The target is the twitching motility protein PilT from Thalassospira.

Target sequence: MYLLDSDVIDELRKADTKQANDNVVSWANSVPTAGTFLSAITILELEIAILELEWQDEERGLIMRKWLDENVIPAFDGRVLPINEKVARTFARFHSRTRHSEGATLLAATALVHGLTVVTRNTDEFKQTGVPLCNPWDAPEEAPCNPDN

Starting minibinder: LTQAEFDEAYPLMKRVFLNFRKYNPGVSDEDIADHVAFVMFHDDADAARAARLLMEKLERDRQ

Predicted complex (target, then binder):
């Protein structure tokens, strides 16, 4: 089962206009929707980015606001994982031993607590955590987002 | 840490161990096992036992 980074969700947003990477779309079609999760940190990051966009470009901000509120939030209802005490303690243990960003470390801690694979383009952000990783931009044969890996 | 609790955690511990080793060449297996146990178990005695059991089971599985 999978914990999606914000870059994956943003790429899948483009699928309706056929602007999304073919490998990412193929991967998304190959997995059950019920097996995909978000972190509360991913929602925080999306909200911040949309608030900044709304300030800079009101028209584009409105489009992205509708997408978050009307597509993402309803689609992941019941599958947005919190930063609870267990996640926070796992984060602190990672953070004490790694130099990854706090956002990446929180995502890794969430994935570890829930036994999930982190799905991201930026796998380098996670390499010193040991969490299971999948980069769906990579070719299927050479970059296994397969559960068997 | 009970044997049953370790056995339930082992599949994930093994995945984390192997992924860490893959991306971090030059780190000893003992240090990797300590890392995995340290982040997964929040009690020092549980983490110490989990690290030992992980190394023992990984060695048996190499057969």
């Amino acid at each position: 089962m999978y914990l999606l980074d914000s870059d994956v969700i943003d790429e899948l947003r483009k699928a309706d206009t056929k602007q999304a990477n073919d490998n990412v779309v193929s991967w998304a079609n190959s997995v059950p929707t019920a097996g995909t999760f978000l972190s509360a940190i991913t929602i925080l990051e999306l909200e911040i980015a949309i608030l900044e966009l709304e300030w800079q470009d009101e028209e584009r901000g409105l489009i992205m606001r509708k997408w978050l509120d009307e597509n993402v939030i309803p689609a992941f209802d019941g599958r947005v994982l919190p930063i609870n005490e267990k996640v926070a303690r796992t984060f602190a243990r990672f953070h004490s031993r790694t130099r990854h960003s706090e956002g990446a470390t929180l995502l890794a801690a969430t994935a570890l607590v829930h036994g999930l694979t982190v799905v991201t383009r930026n796998t380098d952000e996670f390499k010193q955590t040991g969490v299971p990783l999948c980069n769906p931009w990579d070719a299927p044969e050479e970059a296994p987002c397969n559960p068997d890996n | 840490l009970t044997q049953a609790e370790f056995d339930e955690a082992y599949p994930l511990m093994k995945r984390v161990f192997l992924n860490f080793r893959k991306y971090n060449p030059g780190v000893s297996d003992e240090d990797i096992a300590d890392h995995v146990a340290f982040v997964m178990f929040h009690d020092d005695a549980d983490a110490a036992r989990a690290a030992r059991l992980l190394m023992e089971k990984l060695e048996r599985d190499r057969q």

All structures and outcomes here are computed rather than measured, with each effect drawn from comparing predicted interfaces.

## Design 1: L12T and F41E

How does predicted affinity change with L12T and F41E in the starting binder, our first reference?

Prediction: It falls. L12, on helix 1, rests against target L112 and G115, while the smaller, more polar threonine finds no steady partner. At loop position 41, a backbone hydrogen bond switches from target R93 to K86, and the binder shifts. Lost hydrophobic packing may contribute, but the two substitutions cannot be judged separately.

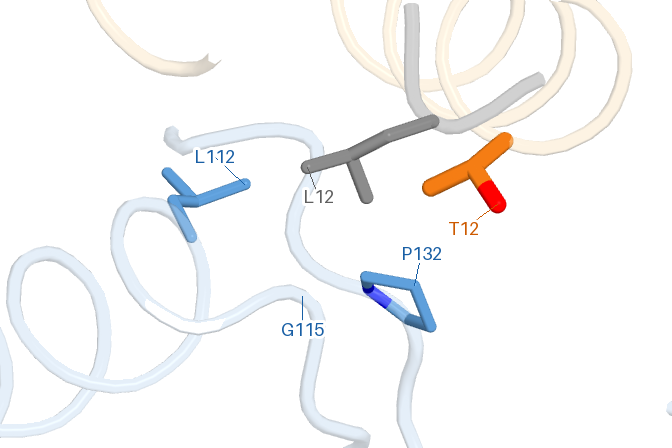
L12T near target L112, G115 and P132, with the old side chain gray, the new one orange and target residues blue. Only one of the repeated predictions is pictured each time, with dashes for its possible hydrogen bonds; only those that persist from model to model count as bonds in the text.

## Design 2: L18R

Would we expect the L18R variant to bind less well than the reference?

Prediction: Yes, weaker binding is expected. Neither leucine nor arginine at this helix 1 position holds a steady target contact. On helix 2, however, H35 loses its hydrogen bond to the backbone of target T129, and V39 and M40 leave target L112. The cost seems indirect, and comes despite a new hydrogen bond from binder N24 to target Q128.

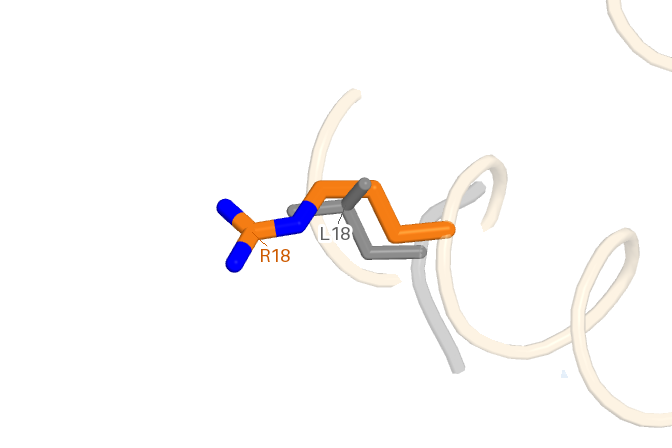
L18R, with no target residue close enough to be drawn.

## Design 3: N24W and M40Y

Would N24W and M40Y together make a stronger or weaker binder?

Prediction: Much weaker, as modelled. Loop residue N24 normally hydrogen-bonds to the backbone of target K127, and M40 on helix 2 lies against target L112. Bulky rings may fit poorly at either site, but the variant cannot be placed reliably, so the cause is uncertain.

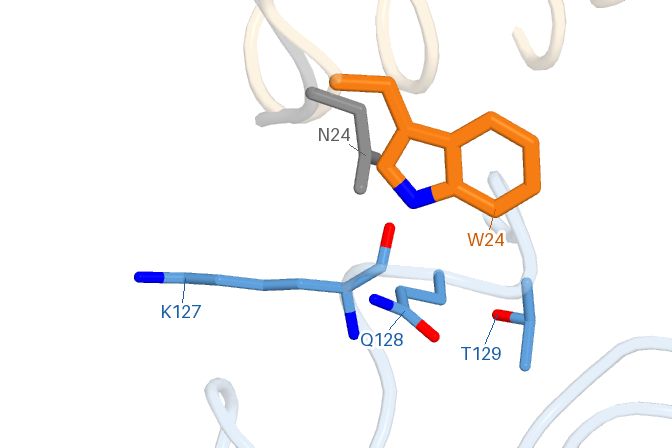
N24W beside target K127, Q128 and T129, with the variant laid onto the reference pose.

## Design 4: F20N

How does F20N affect the computed favorability of binding?

Prediction: It is essentially unaffected. On helix 1, the F20 ring covers target Q128 and G130. Asparagine trades that packing for a hydrogen bond to the backbone of target T129. Binder N24 moves from target K127 to Q128, and binder R15 loses its bond to target T117. Gains and losses appear to cancel, and the reference keeps F20.

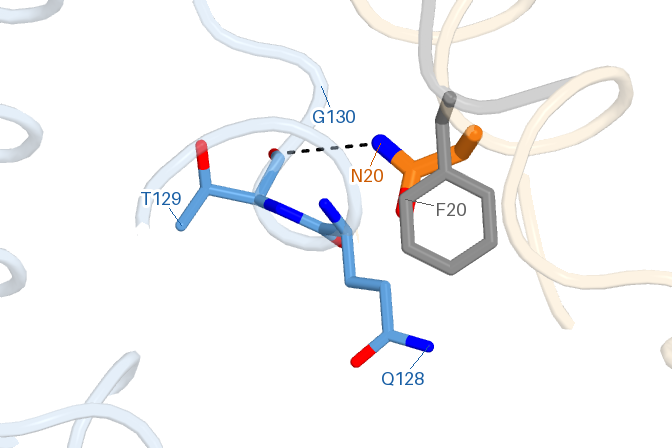
F20N with target Q128, T129 and G130.

## Design 5: F38L and H42R

Does binding get better or worse with F38L and H42R?

Prediction: It is expected to get far worse. F38 on helix 2 leans on target R93 and R97. Loop residue H42 sits among target K86, R89, T90 and R93, hydrogen-bonding to the last three. Leucine offers less surface, and arginine brings positive charge to an already positive patch. Either could hurt, though there is no trustworthy pose to check.

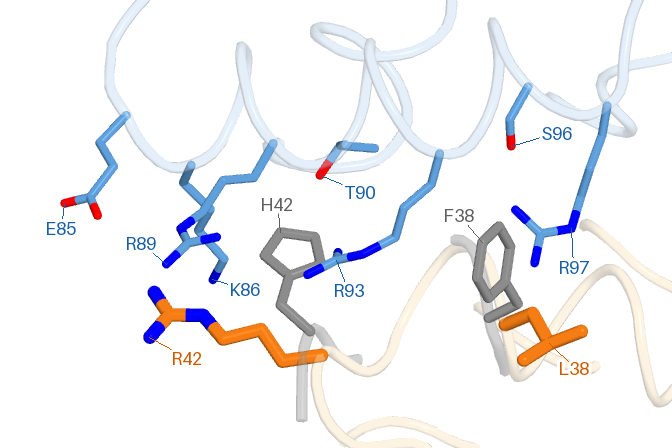
F38L and H42R with target E85, K86, R89, T90, R93, S96 and R97.

## Design 6: N19H

What happens to predicted affinity with N19H?

Prediction: It drops. N19, on helix 1, lies against target G130. Glycine has no side chain, so the binder meets bare backbone here, possibly leaving little room for a histidine ring. That remains an inference, because the variant's placement is uncertain.

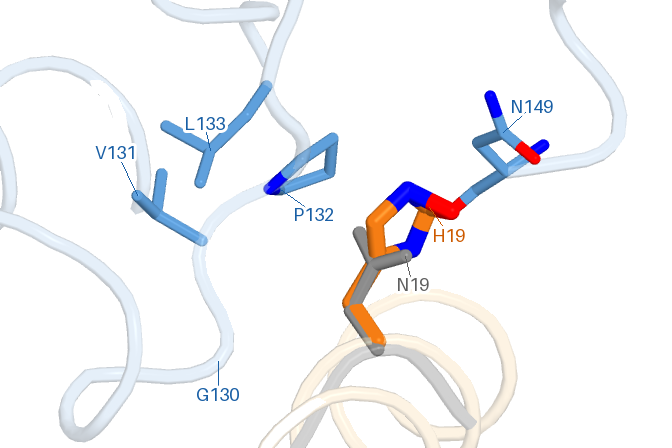
N19H with target G130, V131, P132, L133 and N149.

## Design 7: V16Q

Should we anticipate weaker binding from V16Q than from the reference?

Prediction: Yes, weaker binding is predicted. V16 sits about one helical turn from binder N19 and also touches target G130. A compact valine plausibly suits this close approach better than a long glutamine, although the variant gives no dependable picture of its new contacts.

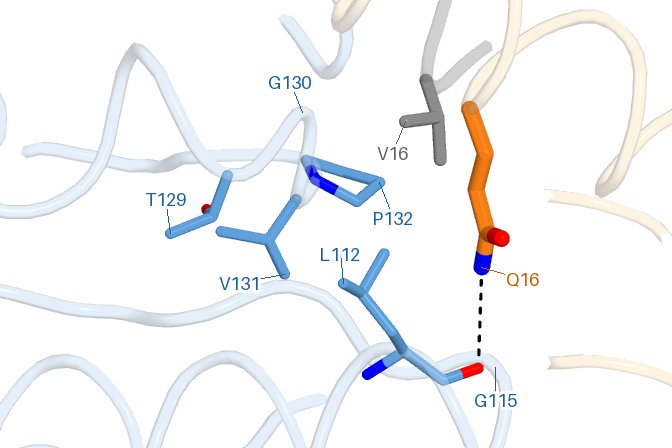
V16Q with target L112, G115 and T129 through P132.

## Design 8: L18R and H42F

If we combine L18R with H42F, is the result a stronger or weaker binder?

Prediction: Stronger, as computed. R18 only grazes target D148. In the loop, F42 gives up histidine's hydrogen bonds to target R89 and T90 but still lies against K86, R89 and R93, keeping its backbone bond to R93. Elsewhere, binder Y23 gains packing with target L133, and binder H35 with target T129.

L18R alone was unfavorable, so H42F appears to supply the benefit, at least alongside R18. A flat, nonpolar ring may suit the hydrocarbon stems of the target's lysine and arginines. Both substitutions carry forward into the new reference.

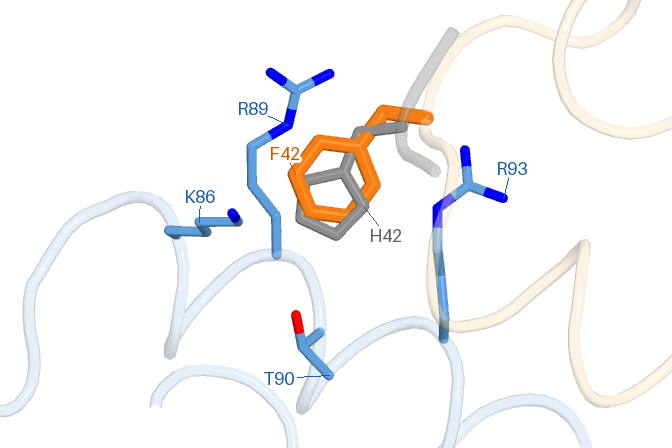
H42F with target K86, R89, T90 and R93.

## Design 9: F20Q

What does F20Q do to the computed favorability of binding in this new reference?

Prediction: It goes down sharply. Glutamine exchanges the ring's contacts with target Q128 and G130 for packing on T129 and a hydrogen bond to its backbone. Along helix 1, L12 loses target G115, R15 loses target T117, and Y23 loses target L133.

Asparagine made a similar bond at no clear cost. Glutamine's extra length could matter, but so could the changed reference.

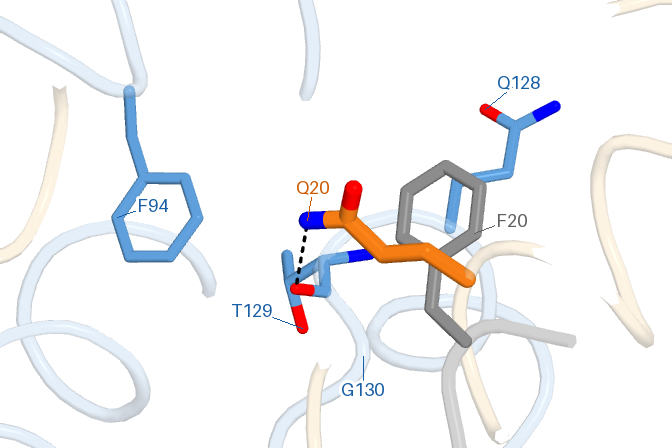
F20Q with target F94, Q128, T129 and G130.

## Design 10: F20L

Is binding likely to be better or worse with F20L?

Prediction: Far worse, as modelled. Leucine still touches target G130 but no longer reaches Q128. Binder Y23 leaves target L133, and binder N24 loses its bond to the backbone of target K127. Hydrophobicity alone seems insufficient here, and the ring's shape may help seat its neighbors.

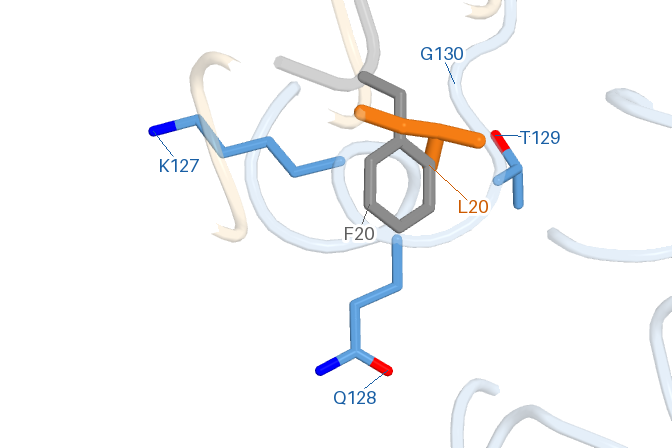
F20L with target K127, Q128, T129 and G130.

## Design 11: V16S

How does predicted affinity respond to V16S?

Prediction: It declines. Serine replaces valine's packing on target G130 with a hydrogen bond to that residue's backbone, and binder N19 moves its packing from target G130 to V131 and P132. A polar group must shed water to enter an interface, and one bond may not repay that cost. Together with V16Q, this suggests a preference for a compact, nonpolar side chain.

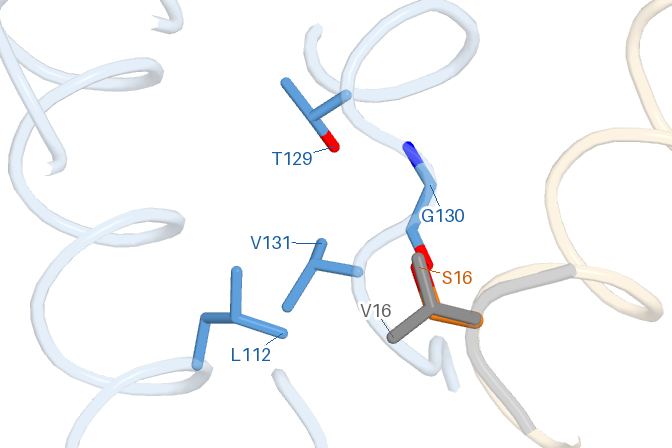
V16S with target L112, T129, G130 and V131.

## Design 12: Y23W and H35N

Would we expect Y23W with H35N to bind less well than the reference?

Prediction: Yes, much weaker binding is expected. On helix 1, tryptophan keeps tyrosine's contact with target K127 but loses L133. On helix 2, H35 had nestled against target F94 and T129 and bonded to the T129 backbone, whereas asparagine bonds to target R97 instead. Both positions lose packing, so neither can take sole blame.

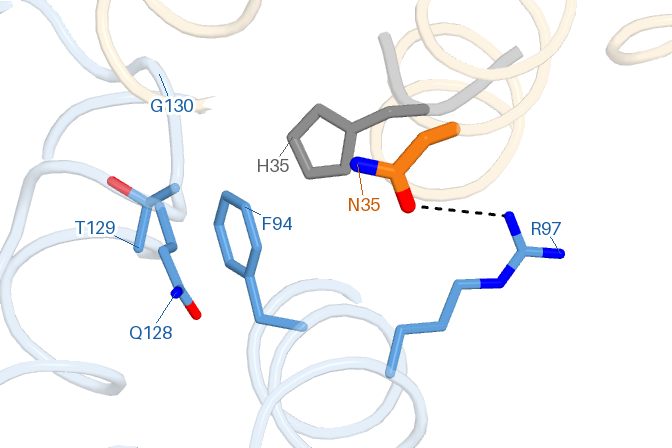
H35N with target F94, R97, Q128, T129 and G130.

## Design 13: L12I and F41L

Would you call the binder stronger or weaker after L12I and F41L?

Prediction: Weaker, as computed. Isoleucine branches closer to the backbone than leucine, and at position 12 it loses target G115 and merely brushes L112. In the loop, L41 settles against target R89 and R93, where phenylalanine only skimmed R93. Yet binder V39 leaves target R93, and binder F42 leaves target K86. Either substitution could be responsible.

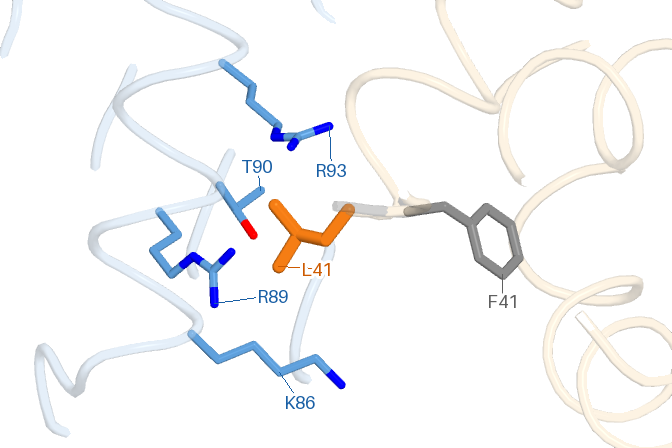
F41L with target K86, R89, T90 and R93.

## Design 14: F20L and Y23I

How is the modelled favorability of binding affected by F20L with Y23I?

Prediction: It falls steeply. Binder L20 again touches only target G130. One turn along the helix, I23 keeps target K127 and picks up Q128, but lacks tyrosine's reach to L133. F20L was already very costly alone, and touching target Q128 from another position does not rescue it.

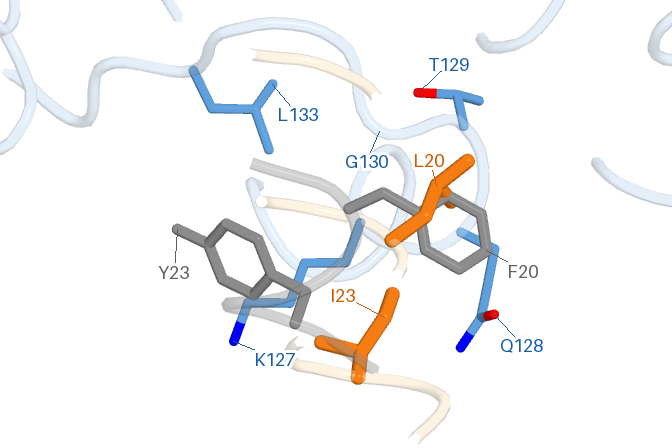
F20L and Y23I with target K127 through G130 and L133.

## Design 15: H35Q

Can we tell whether binding to the target improves or suffers with the H35Q variant?

Prediction: It is expected to suffer badly. Like asparagine, glutamine hydrogen-bonds to target R97 and abandons F94 and T129. Helix 1 also loses contacts at F20, Y23 and N24. This time the substitution stands alone, which suggests that histidine matters because its ring can pack and hydrogen-bond at once.

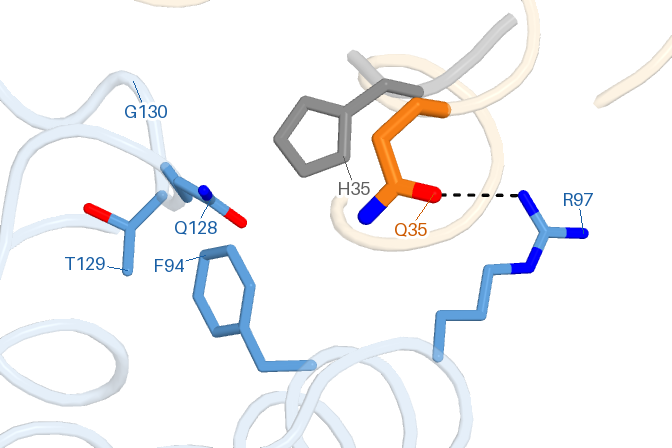
H35Q with target F94, R97, Q128, T129 and G130.

## Design 16: F41Q

What change in predicted affinity follows from F41Q?

Prediction: A large drop. Where F41 hardly meets target R93, glutamine lies against R89 and R93 and hydrogen-bonds to T90 and the K86 backbone. Meanwhile, binder F42 loses target K86 and R89, and binder V39 loses target R93. As in the design containing F41L, closer contact at position 41 may come at the expense of more valuable neighbors.

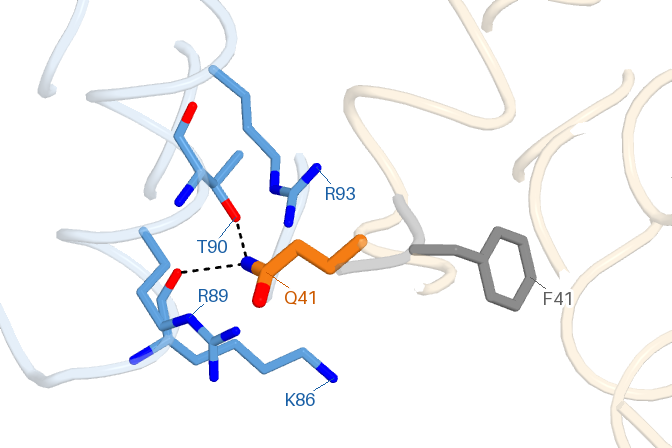
F41Q with target K86, R89, T90 and R93.

## Design 17: N19S

Should we anticipate weaker binding from N19S than from the reference?

Prediction: No, better binding is predicted. In the current reference, N19 rests on target G130 and hydrogen-bonds to the backbones of G130 and V131. Serine keeps only the V131 bond, while binder R15 gains one to the backbone of target G115. A smaller side chain may let helix 1 sit more comfortably, consistent with the loss seen for bulkier histidine. N19S is kept.

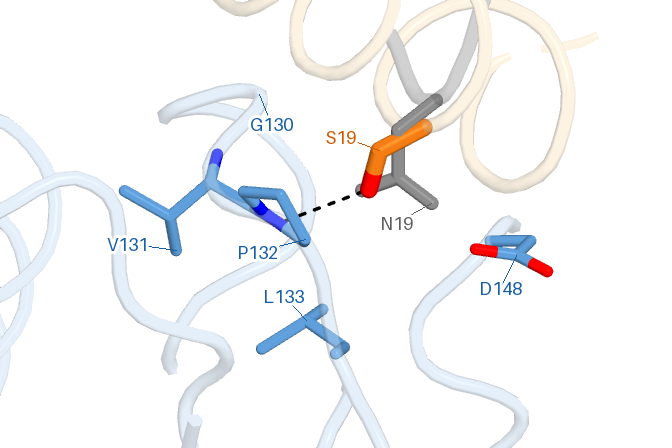
N19S with target G130, V131, P132, L133 and D148.

## What this target wants

The best design overall is design 17, carrying L18R, N19S and H42F. Its interface is modelled with confidence, and it is predicted to bind far better than the starting minibinder.

Final sequence: LTQAEFDEAYPLMKRVFRSFRKYNPGVSDEDIADHVAFVMFFDDADAARAARLLMEKLERDRQ

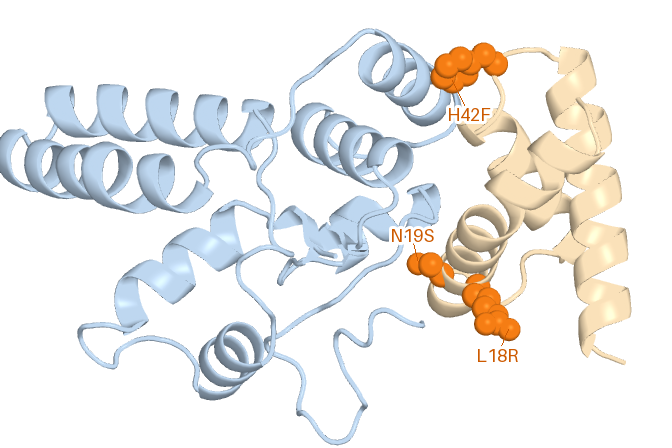
The whole final complex, with the target pale blue, the binder pale orange and the side chains changed by L18R, N19S and H42F as orange spheres.

Along helix 1, the predictions favor a close fit to the target stretch from K127 to L133: compact, nonpolar V16, a small hydrogen-bonding residue at 19, and the rings of F20 and Y23, followed by N24 in the loop. Asparagine is tolerated at 20 in the starting binder, but glutamine and leucine are very costly in the later reference. Binder L12 and R15 extend the interface to target L112, G115 and T117.

On helix 2 and the following loop, they favor histidine at 35, bridging target F94 and T129, and phenylalanine at 42, against target K86, R89 and R93. Binder F38, V39 and M40 supply nonpolar packing in between. Evidence for binder positions 12, 23, 24, 38 and 40 is less direct, since they change only in pairs, and R18 has no demonstrated benefit of its own.

The predictions argue against polar residues at binder position 16, extra bulk at 19, amides at 35 and glutamine at 41. Several of those substitutions add a hydrogen bond while other contacts slip away, so judge each by what happens across the whole interface.